The target was a bacterial methylated-DNA--protein-cysteine methyltransferase, a DNA repair enzyme that removes alkyl groups from guanine. The binder was a nanobody, numbered here sequentially along its chain.

Target sequence: MSLVEKKINTLIGTIYIVASETGLKSVGWEKSKNLAKHTSTLKDQPKSVQELLLETEKQLNEFFSGTRKTFDLPLDPEGTLFQKKVWKQLSRIPFGTTKSYKDIATAINNAKAYRAVGSANGKNPICIIIPCHRVIAADGSIGGYSGGLHYKKKLLKMEASK

Starting nanobody: QVQLVESGGGLVQAGGSLRLSCAASRSISSILIMGWYRQAPGKQRELVADIENDGTKDYADSVKGRFTIARDNAKNTAYLQMNSLKPEDTAVYYCNALLSSGGLQTLWGQGTQVTVSS

Predicted complex (target, then binder):
Amino acid sequence: MSLVEKKINTLIGTIYIVASETGLKSVGWEKSKNLAKHTSTLKDQPKSVQELLLETEKQLNEFFSGTRKTFDLPLDPEGTLFQKKVWKQLSRIPFGTTKSYKDIATAINNAKAYRAVGSANGKNPICIIIPCHRVIAADGSIGGYSGGLHYKKKLLKMEASK
Amino acid sequence: QVQLVESGGGLVQAGGSLRLSCAASRSISSILIMGWYRQAPGKQRELVADIENDGTKDYADSVKGRFTIARDNAKNTAYLQMNSLKPEDTAVYYCNALLSSGGLQTLWGQGTQVTVSS
């Protein structure tokens, strides 16, 4: 499986996206350290991967400009079965809303697992598109974010204004 | 509906101090972040400082060490202490709140003028 990373510049910062023929693998704020070596050009990759990277960039820019509220992209994140259950529930959180870790734990039929849900939320490989930034603590605190708290605050403020 | 009421702006000489207040009309336990933005004529609105429900603070680089934000959750109020004021601090200061009540909402105050003369 050939992994391809693309750096994109957006209104809120530089984002790194990673895809393969099976779908989008990651979206994050830092270059991946653990990927196989990449080619220097898109044309050296399968056409399906080239098209996915370009479409992902298009949808992210539309999201940041406010013309898109949901994503339509094939996702293929790596993780445990438990992590994937959590990430699927995150994907159901509507634009402009929030859920608590306890809400997510209840949604996966394991209401006592909210600490493990927090860990899985923090390990989300496909930021923004799987909206881990929409999960906050039950006491109303913003909580942590893997790319840095200022990105979480920017995303929440952007969604509140739209 | 939560409403934001600002006070404390005015005219001050360089090196002086002002304290801005922003009171929310309801319990701020539903308010995730309170803070201030400012907008000078012909410029974009910029973040000055904000403070989360748990007391976590963030400041623009241009005001670090001079401005202090605080939040009194019992009084539904945030405060911005502005010391060592400079002419470039002249702007309309807008209180802002991010809240989650049936959905994410952002609220803005009407703004209060701060003018720093040399």
């Amino acid at each position: 499986m050939s992994l391809v990373e693309k750096k994109i510049n957006t209104l809120i910062g530089t984002i790194y996206i990673v895809a393969s023929e099976t779908g989008l693998k990651s979206v994050g704020w830092e270059k991946s350290k653990n990927l196989a070596k990449h080619t220097s050009t898109l044309k050296d990759q399968p056409k399906s991967v080239q098209e996915l990277l370009l479409e992902t960039e298009k949808q992210l820019n539309e999201f940041f400009s406010g013309t898109r509220k949901t994503f339509d992209l094939p996702l293929d994140p790596e993780g445990t079965l438990f992590q994937k259950k959590v990430w699927k529930q995150l994907s159901r959180i509507p634009f402009g809303t929030t859920k608590s870790y306890k809400d997510i734990a209840t949604a996966i039929n394991n209401a006592k697992a909210y600490r493990a849900v927090g860990s899985a939320n923090g390990k989300n490989p496909i930021c923004i598109i799987i909206p881990c930034h929409r999960v906050i603590a039950a006491d109303g605190s913003i909580g942590g974010y893997s790319g840095g708290l200022h990105y979480k605050k920017k995303l929440l403020k952007m969604e509140a204004s739209k | 509906q939560v409403q934001l009421v600002e006070s404390g702006g005015g005219l001050v000489q360089a090196g002086g101090s002002l304290r801005l207040s922003c009171a929310a009309s309801r319990s701020i336990s539903s308010i995730l972040i309170m803070g201030w933005y400012r907008q000078a004529p012909g410029k974009q609105r910029e973040l000055v400082a904000d403070i989360e429900n748990d007391g976590t603070k963030d400041y623009a680089d241009s005001v670090k060490g001079r401005f202090t934000i605080a939040r009194d959750n019992a009084k539904n109020t945030a405060y911005l202490q502005m010391n060592s004021l400079k002419p470039e601090d002249t702007a309309v200061y807008y209180c802002n709140a991010l809240l989650s009540s049936g959905g994410l909402q952002t609220l803005w105050g009407q703004g209060t003028q701060v003018t720093v003369s040399s």

The site combined a helical stretch of the target (H150, K153, L156, K157 and E159 to S161), the strand residue I136, and two loop segments, G96 to T98 and D139 to I142. It offered positive charges, hydrophobic side chains and exposed backbone. All structures here were computed, and every statement about binding is a prediction drawn from a modeled interface, not a measurement.

Each mutant was compared with the current lead, which at first was the starting nanobody. Changes always refer to nanobody residues.

The first mutant, Q105T in CDR3, was expected to bind about as well as the starting design. Glutamine only grazed the target's A160, and the shorter threonine did the same, so little was gained or lost. The change was not kept.

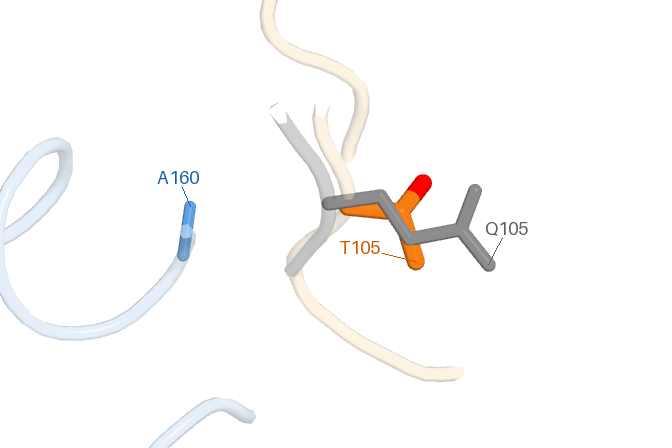
Q105T beside the target's A160, with the old side chain in gray, the new one in orange and target residues in blue. The close-ups each come from a single predicted structure, whose polar contacts are dashed; the discussion ignores those that don't recur across predictions.

L32R/I33W, in CDR1, was far less likely to bind, by the model. L32 had rested against the target's I136, G140 and I142, and I33 against I142 and K153. The mutant could not be placed reliably, so its contacts were unknown. A charge on a hydrophobic patch and a bulky ring beside it were both plausible problems, but their effects could not be separated.

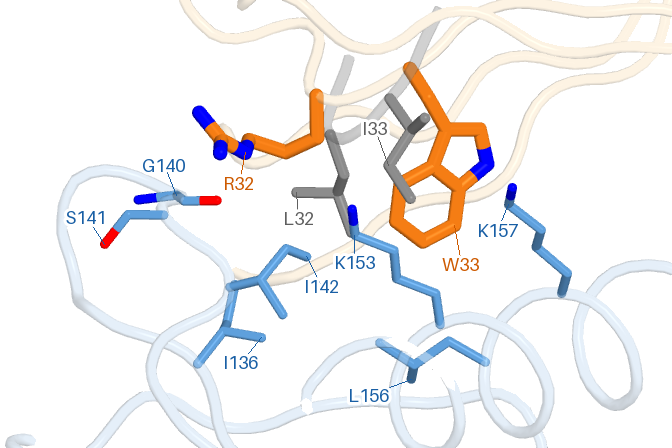
L32R/I33W with the target's I136, G140 to I142, K153, L156 and K157.

Pairing D50N in CDR2 with T106I in CDR3 gave a weaker predicted binder. D50 had formed salt bridges with the target's K153 and K157, whereas T106 only brushed A160 and S161. No dependable binding arrangement emerged. Asparagine resembles aspartate in shape but lacks its charge, which made the salt bridges a likely loss, although T106I may have contributed.

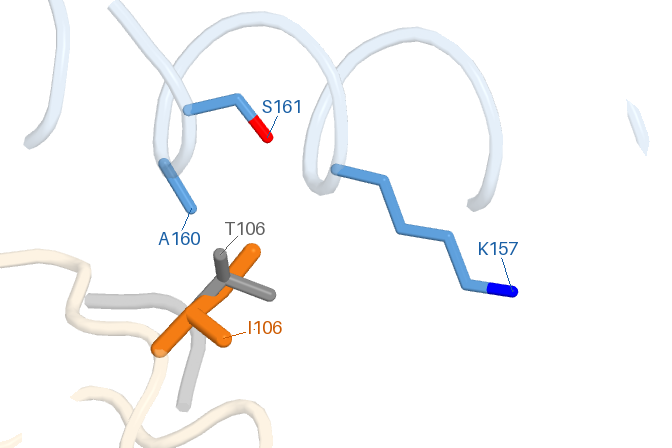
T106I near the target's K157, A160 and S161.

D50I/T106A was expected to be a much weaker binder, and its position on the target was also uncertain. Isoleucine can offer the target's lysines neither a charge nor a side-chain hydrogen bond, which may explain a steeper fall than with asparagine. Position 106 changed in both mutants, however, so neither isolated the role of D50.

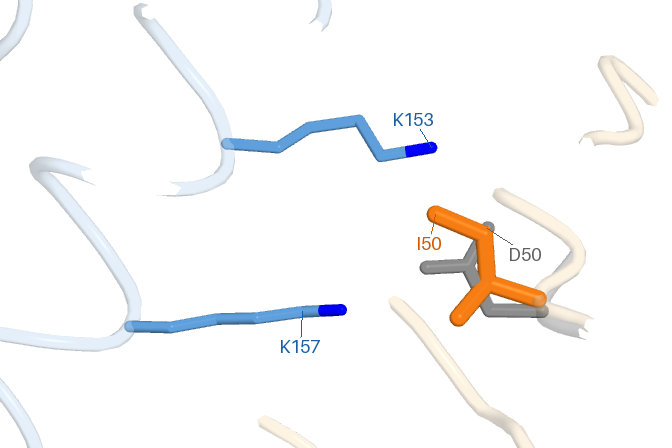
D50I, laid onto the earlier design's pose, with the target's K153 and K157.

With L98H in CDR3, the model rated binding far less likely. Leucine had made only light contact with the target's L156, K157 and A160, and the histidine mutant found no convincing fit. Such faint contacts hardly explained so large a drop. A polar ring may have suited this largely nonpolar spot poorly, or disturbed the base of the loop.

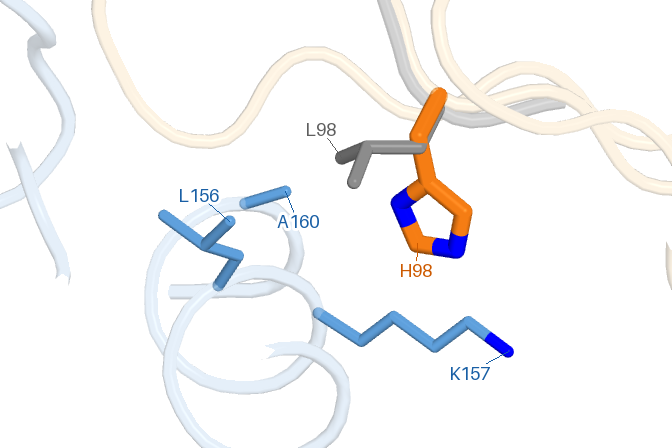
L98H, laid onto the earlier design's pose, with the target's L156, K157 and A160.

L32F, in CDR1, was also expected to be a far weaker binder. Leucine's fit against the target's I136, G140 and I142 gave way to a complex that could not be modeled with confidence. Since phenylalanine is hydrophobic too, the patch seemed to need leucine's size and shape as well as its nonpolar character.

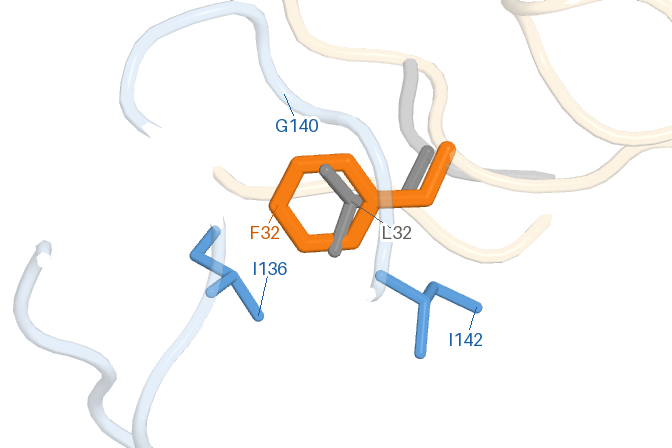
L32F with the target's I136, G140 and I142.

The CDR2 mutant N53K/D58E was expected to be a stronger binder. K53 kept the hydrogen bond that asparagine had made to the backbone of the target's D139, and it also lay against G140. E58 preserved the salt bridge with the target's K153. Lysine's long chain near an acidic residue and glutamate's extra reach could each have helped, but neither was tested alone. This mutant became the current lead.

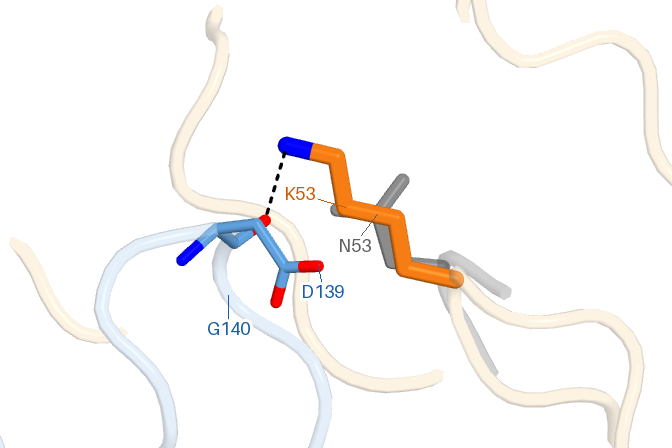
N53K with the target's D139 and G140.

Adding L99V in CDR3 made binding more likely again, by the model. Neither leucine nor valine had a lasting contact with the target. The gains appeared elsewhere, as the nanobody's K53 settled against the target's D139 and its L98 against L156. The smaller, beta-branched valine may have adjusted how the loop sat and thereby seated its neighbors better. L99V was carried forward.

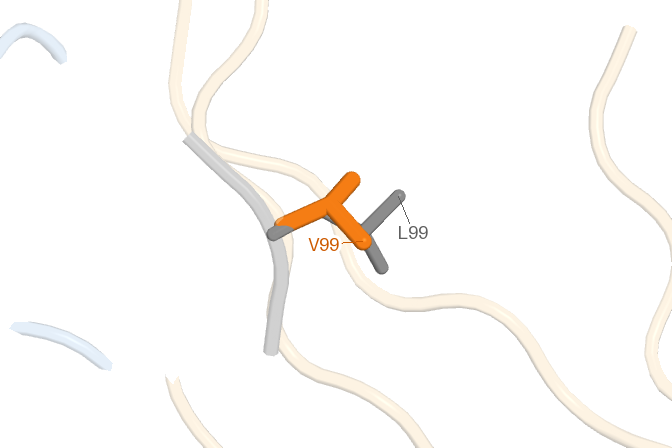
L99V, with no target residue close enough to be drawn.

T106S left the predicted binding essentially unchanged. Threonine and serine both just reached the target's A160, suggesting that the missing methyl group had done little at this edge of the interface. The current lead stayed as it was.

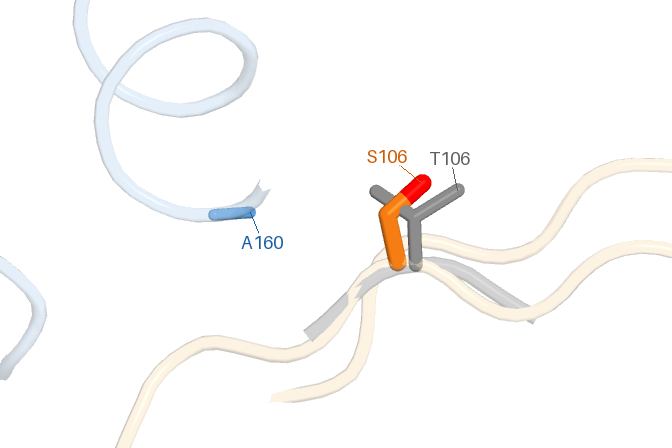
T106S beside the target's A160.

A stronger binder was predicted for G103I, in CDR3. Glycine had skimmed the target's G96, and isoleucine skimmed both G96 and T97. The clearer gain was next door, where the nanobody's G102 formed a backbone-to-backbone hydrogen bond with the target's T98. Replacing a flexible glycine with a branched residue may have steadied the loop in a shape suited to that bond. G103I joined N53K/D58E/L99V in the current lead.

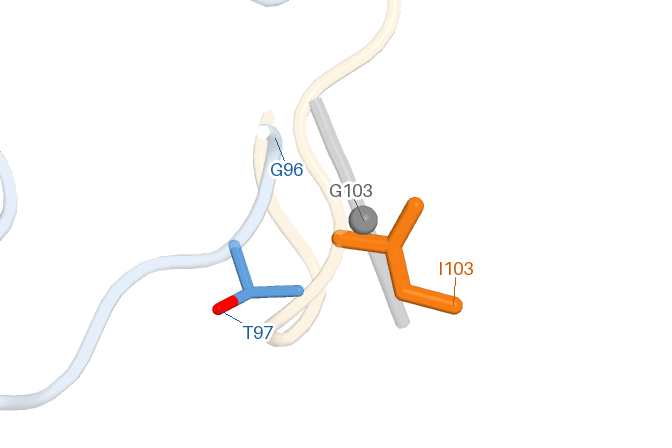
G103I with the target's G96 and T97.

At the adjacent position, G102T was less likely to bind, by the model. The backbone bond to the target's T98 disappeared, leaving threonine in slight contact with T97. The nanobody's L104 and T106 gained backbone hydrogen bonds to the target's S161, which suggested that the loop had shifted, but these evidently did not compensate. G102 was retained.

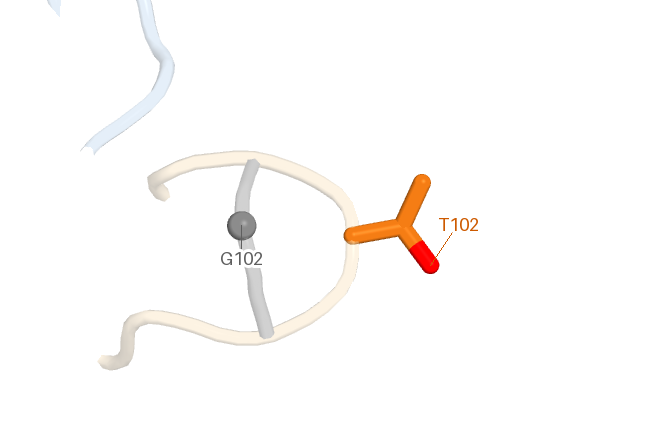
G102T, with the old binder laid onto the new pose and no target residue close enough to be drawn.

Q105T/T106S was expected to be neither a stronger nor a weaker binder than the current lead. T105 lightly touched the target's S161 as well as A160. S106 traded faint contacts with K157, A160 and S161 for a backbone-to-backbone hydrogen bond with S161. A new bond at the rim of the site thus brought no evident benefit, and the pair was not kept.

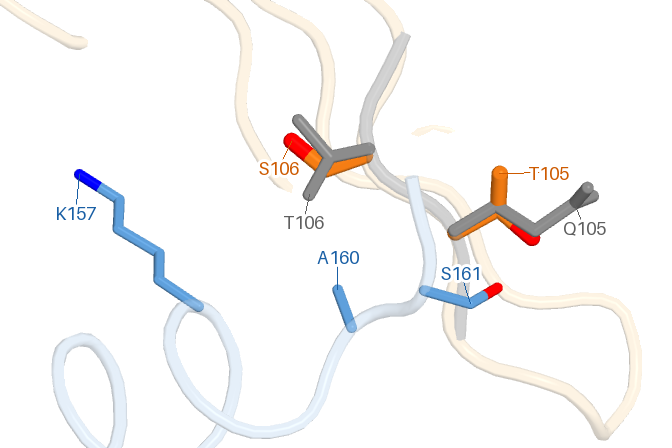
Q105T/T106S with the target's K157, A160 and S161.

Tried alone on the current lead, Q105T was about equally likely to bind, by the model. Threonine added a glancing contact with the target's S161 to the one glutamine had made with A160. As in the starting design, this position seemed indifferent to the swap.

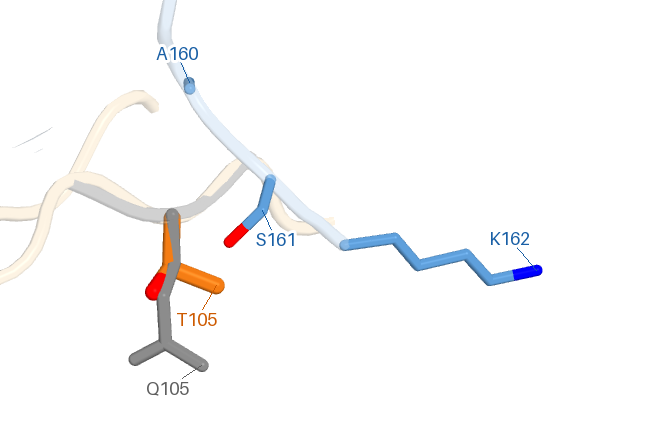
Q105T with the target's A160, S161 and K162.

The mutant G102R was expected to be a weaker binder. Arginine kept the backbone hydrogen bond with the target's T98, so loss of that bond could not account for both substitutions at this position. A reading that fit threonine and arginine alike was that the loop favored glycine's small size or backbone freedom here.

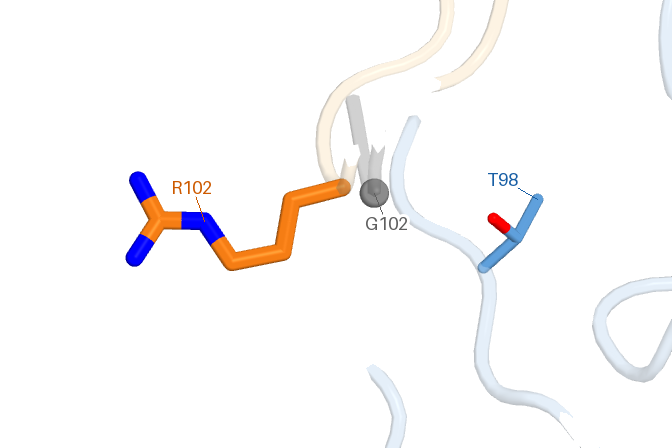
G102R beside the target's T98.

S100L, in CDR3, made binding much less likely, by the model. Serine had hydrogen-bonded to the target's T98, whereas leucine made only marginal contact with T98 and I136. The nanobody's G102 also lost its backbone bond to T98, and new packing between its L98 and the target's K157 did not make up the difference. The small hydroxyl side chain probably helped hold this whole stretch against the target's loop.

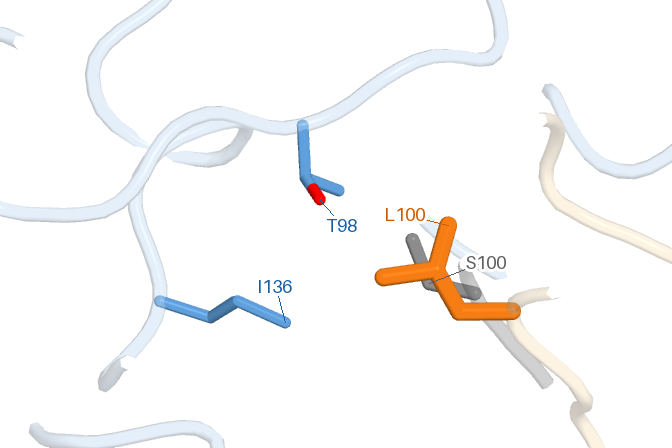
S100L with the target's T98 and I136.

For L104H, also in CDR3, the prediction was a far weaker binder. L104 had bridged two parts of the target, nestling against G96 and T98 in the loop and L156 and A160 in the helix, while its backbone hydrogen-bonded to that of G96. With histidine, the model reached no trustworthy arrangement. A flat, polar ring was probably a poor substitute for leucine in this mostly nonpolar niche.

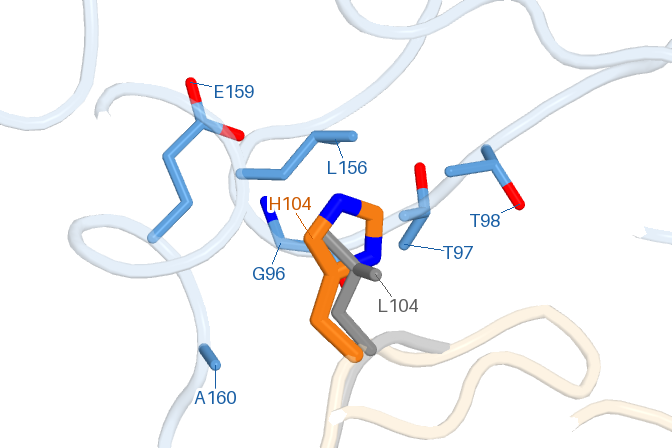
L104H with the target's G96 to T98, L156, E159 and A160.

Combining T56S in CDR2 with Q105T gave a mutant expected to be a weaker binder. Position 56 had no persistent target contact before or after, and position 105 still just grazed the target's A160. Because Q105T alone had been neutral on this lead, suspicion fell on T56S or on the combination. The contacts did not explain the decline.

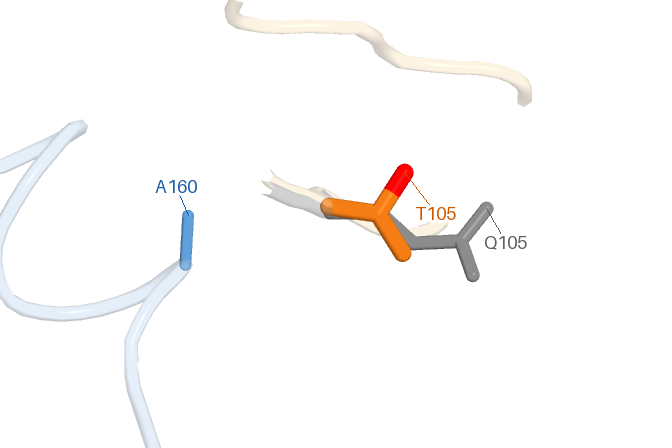
Q105T beside the target's A160.

E52W, in CDR2, was less likely to bind, by the model. Glutamate had lain against the target's I142 and K153. Tryptophan kept those contacts and reached L156, but the nanobody's I33 lost its contact with I142. The large ring may have crowded its neighbor, and it also removed a negative charge near the target's K153.

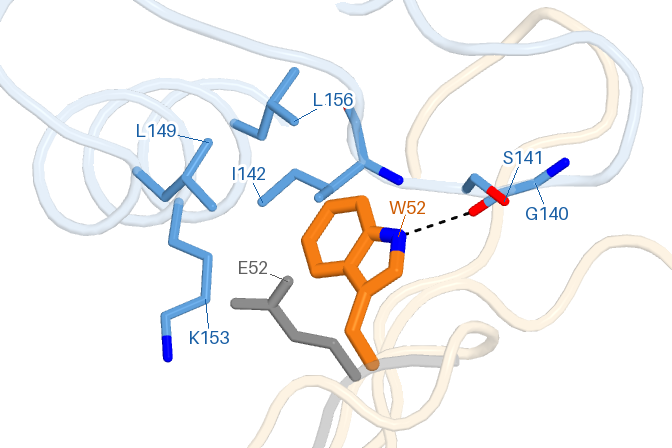
E52W with the target's G140 to I142, L149, K153 and L156.

The best design overall carried N53K/D58E/L99V/G103I. It was expected to be a far stronger binder than the starting nanobody, and its interface was modeled with confidence.

Final nanobody: QVQLVESGGGLVQAGGSLRLSCAASRSISSILIMGWYRQAPGKQRELVADIEKDGTKEYADSVKGRFTIARDNAKNTAYLQMNSLKPEDTAVYYCNALVSSGILQTLWGQGTQVTVSS

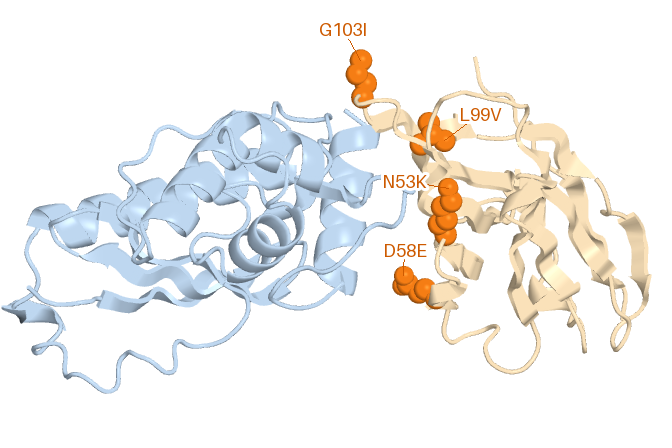
The whole final complex, with the target in pale blue, the nanobody in pale orange and the side chains that differ from the start as orange spheres.

Against this target, the predictions favored aliphatic side chains of modest size on the hydrophobic surfaces. The nanobody's L32 and I33 covered the patch around the target's I136 and I142, L98 met L156, and L104 sat between the target's loop and helix. They also favored acidic residues facing the target's lysines, with D50 pairing with K153 and K157, E58 pairing with K153, and E52 close by. The framework residue Y37, never varied, hydrogen-bonded to the target's K157, while the nanobody's K53 engaged the D139 loop.

In CDR3, the model preferred serine at 100 and glycine at 102, both bonded to the target's T98, with the branched V99 and I103 apparently supporting the loop's shape. Positions 105 and 106 tolerated small polar replacements but gained nothing from them. The predictions argued against rings at 32, 52, 98 and 104, against larger residues at 100 and 102, and, less directly, against removing the charge at 50. Extra contacts at the rim, or those won by displacing a neighbor, did not improve predicted binding.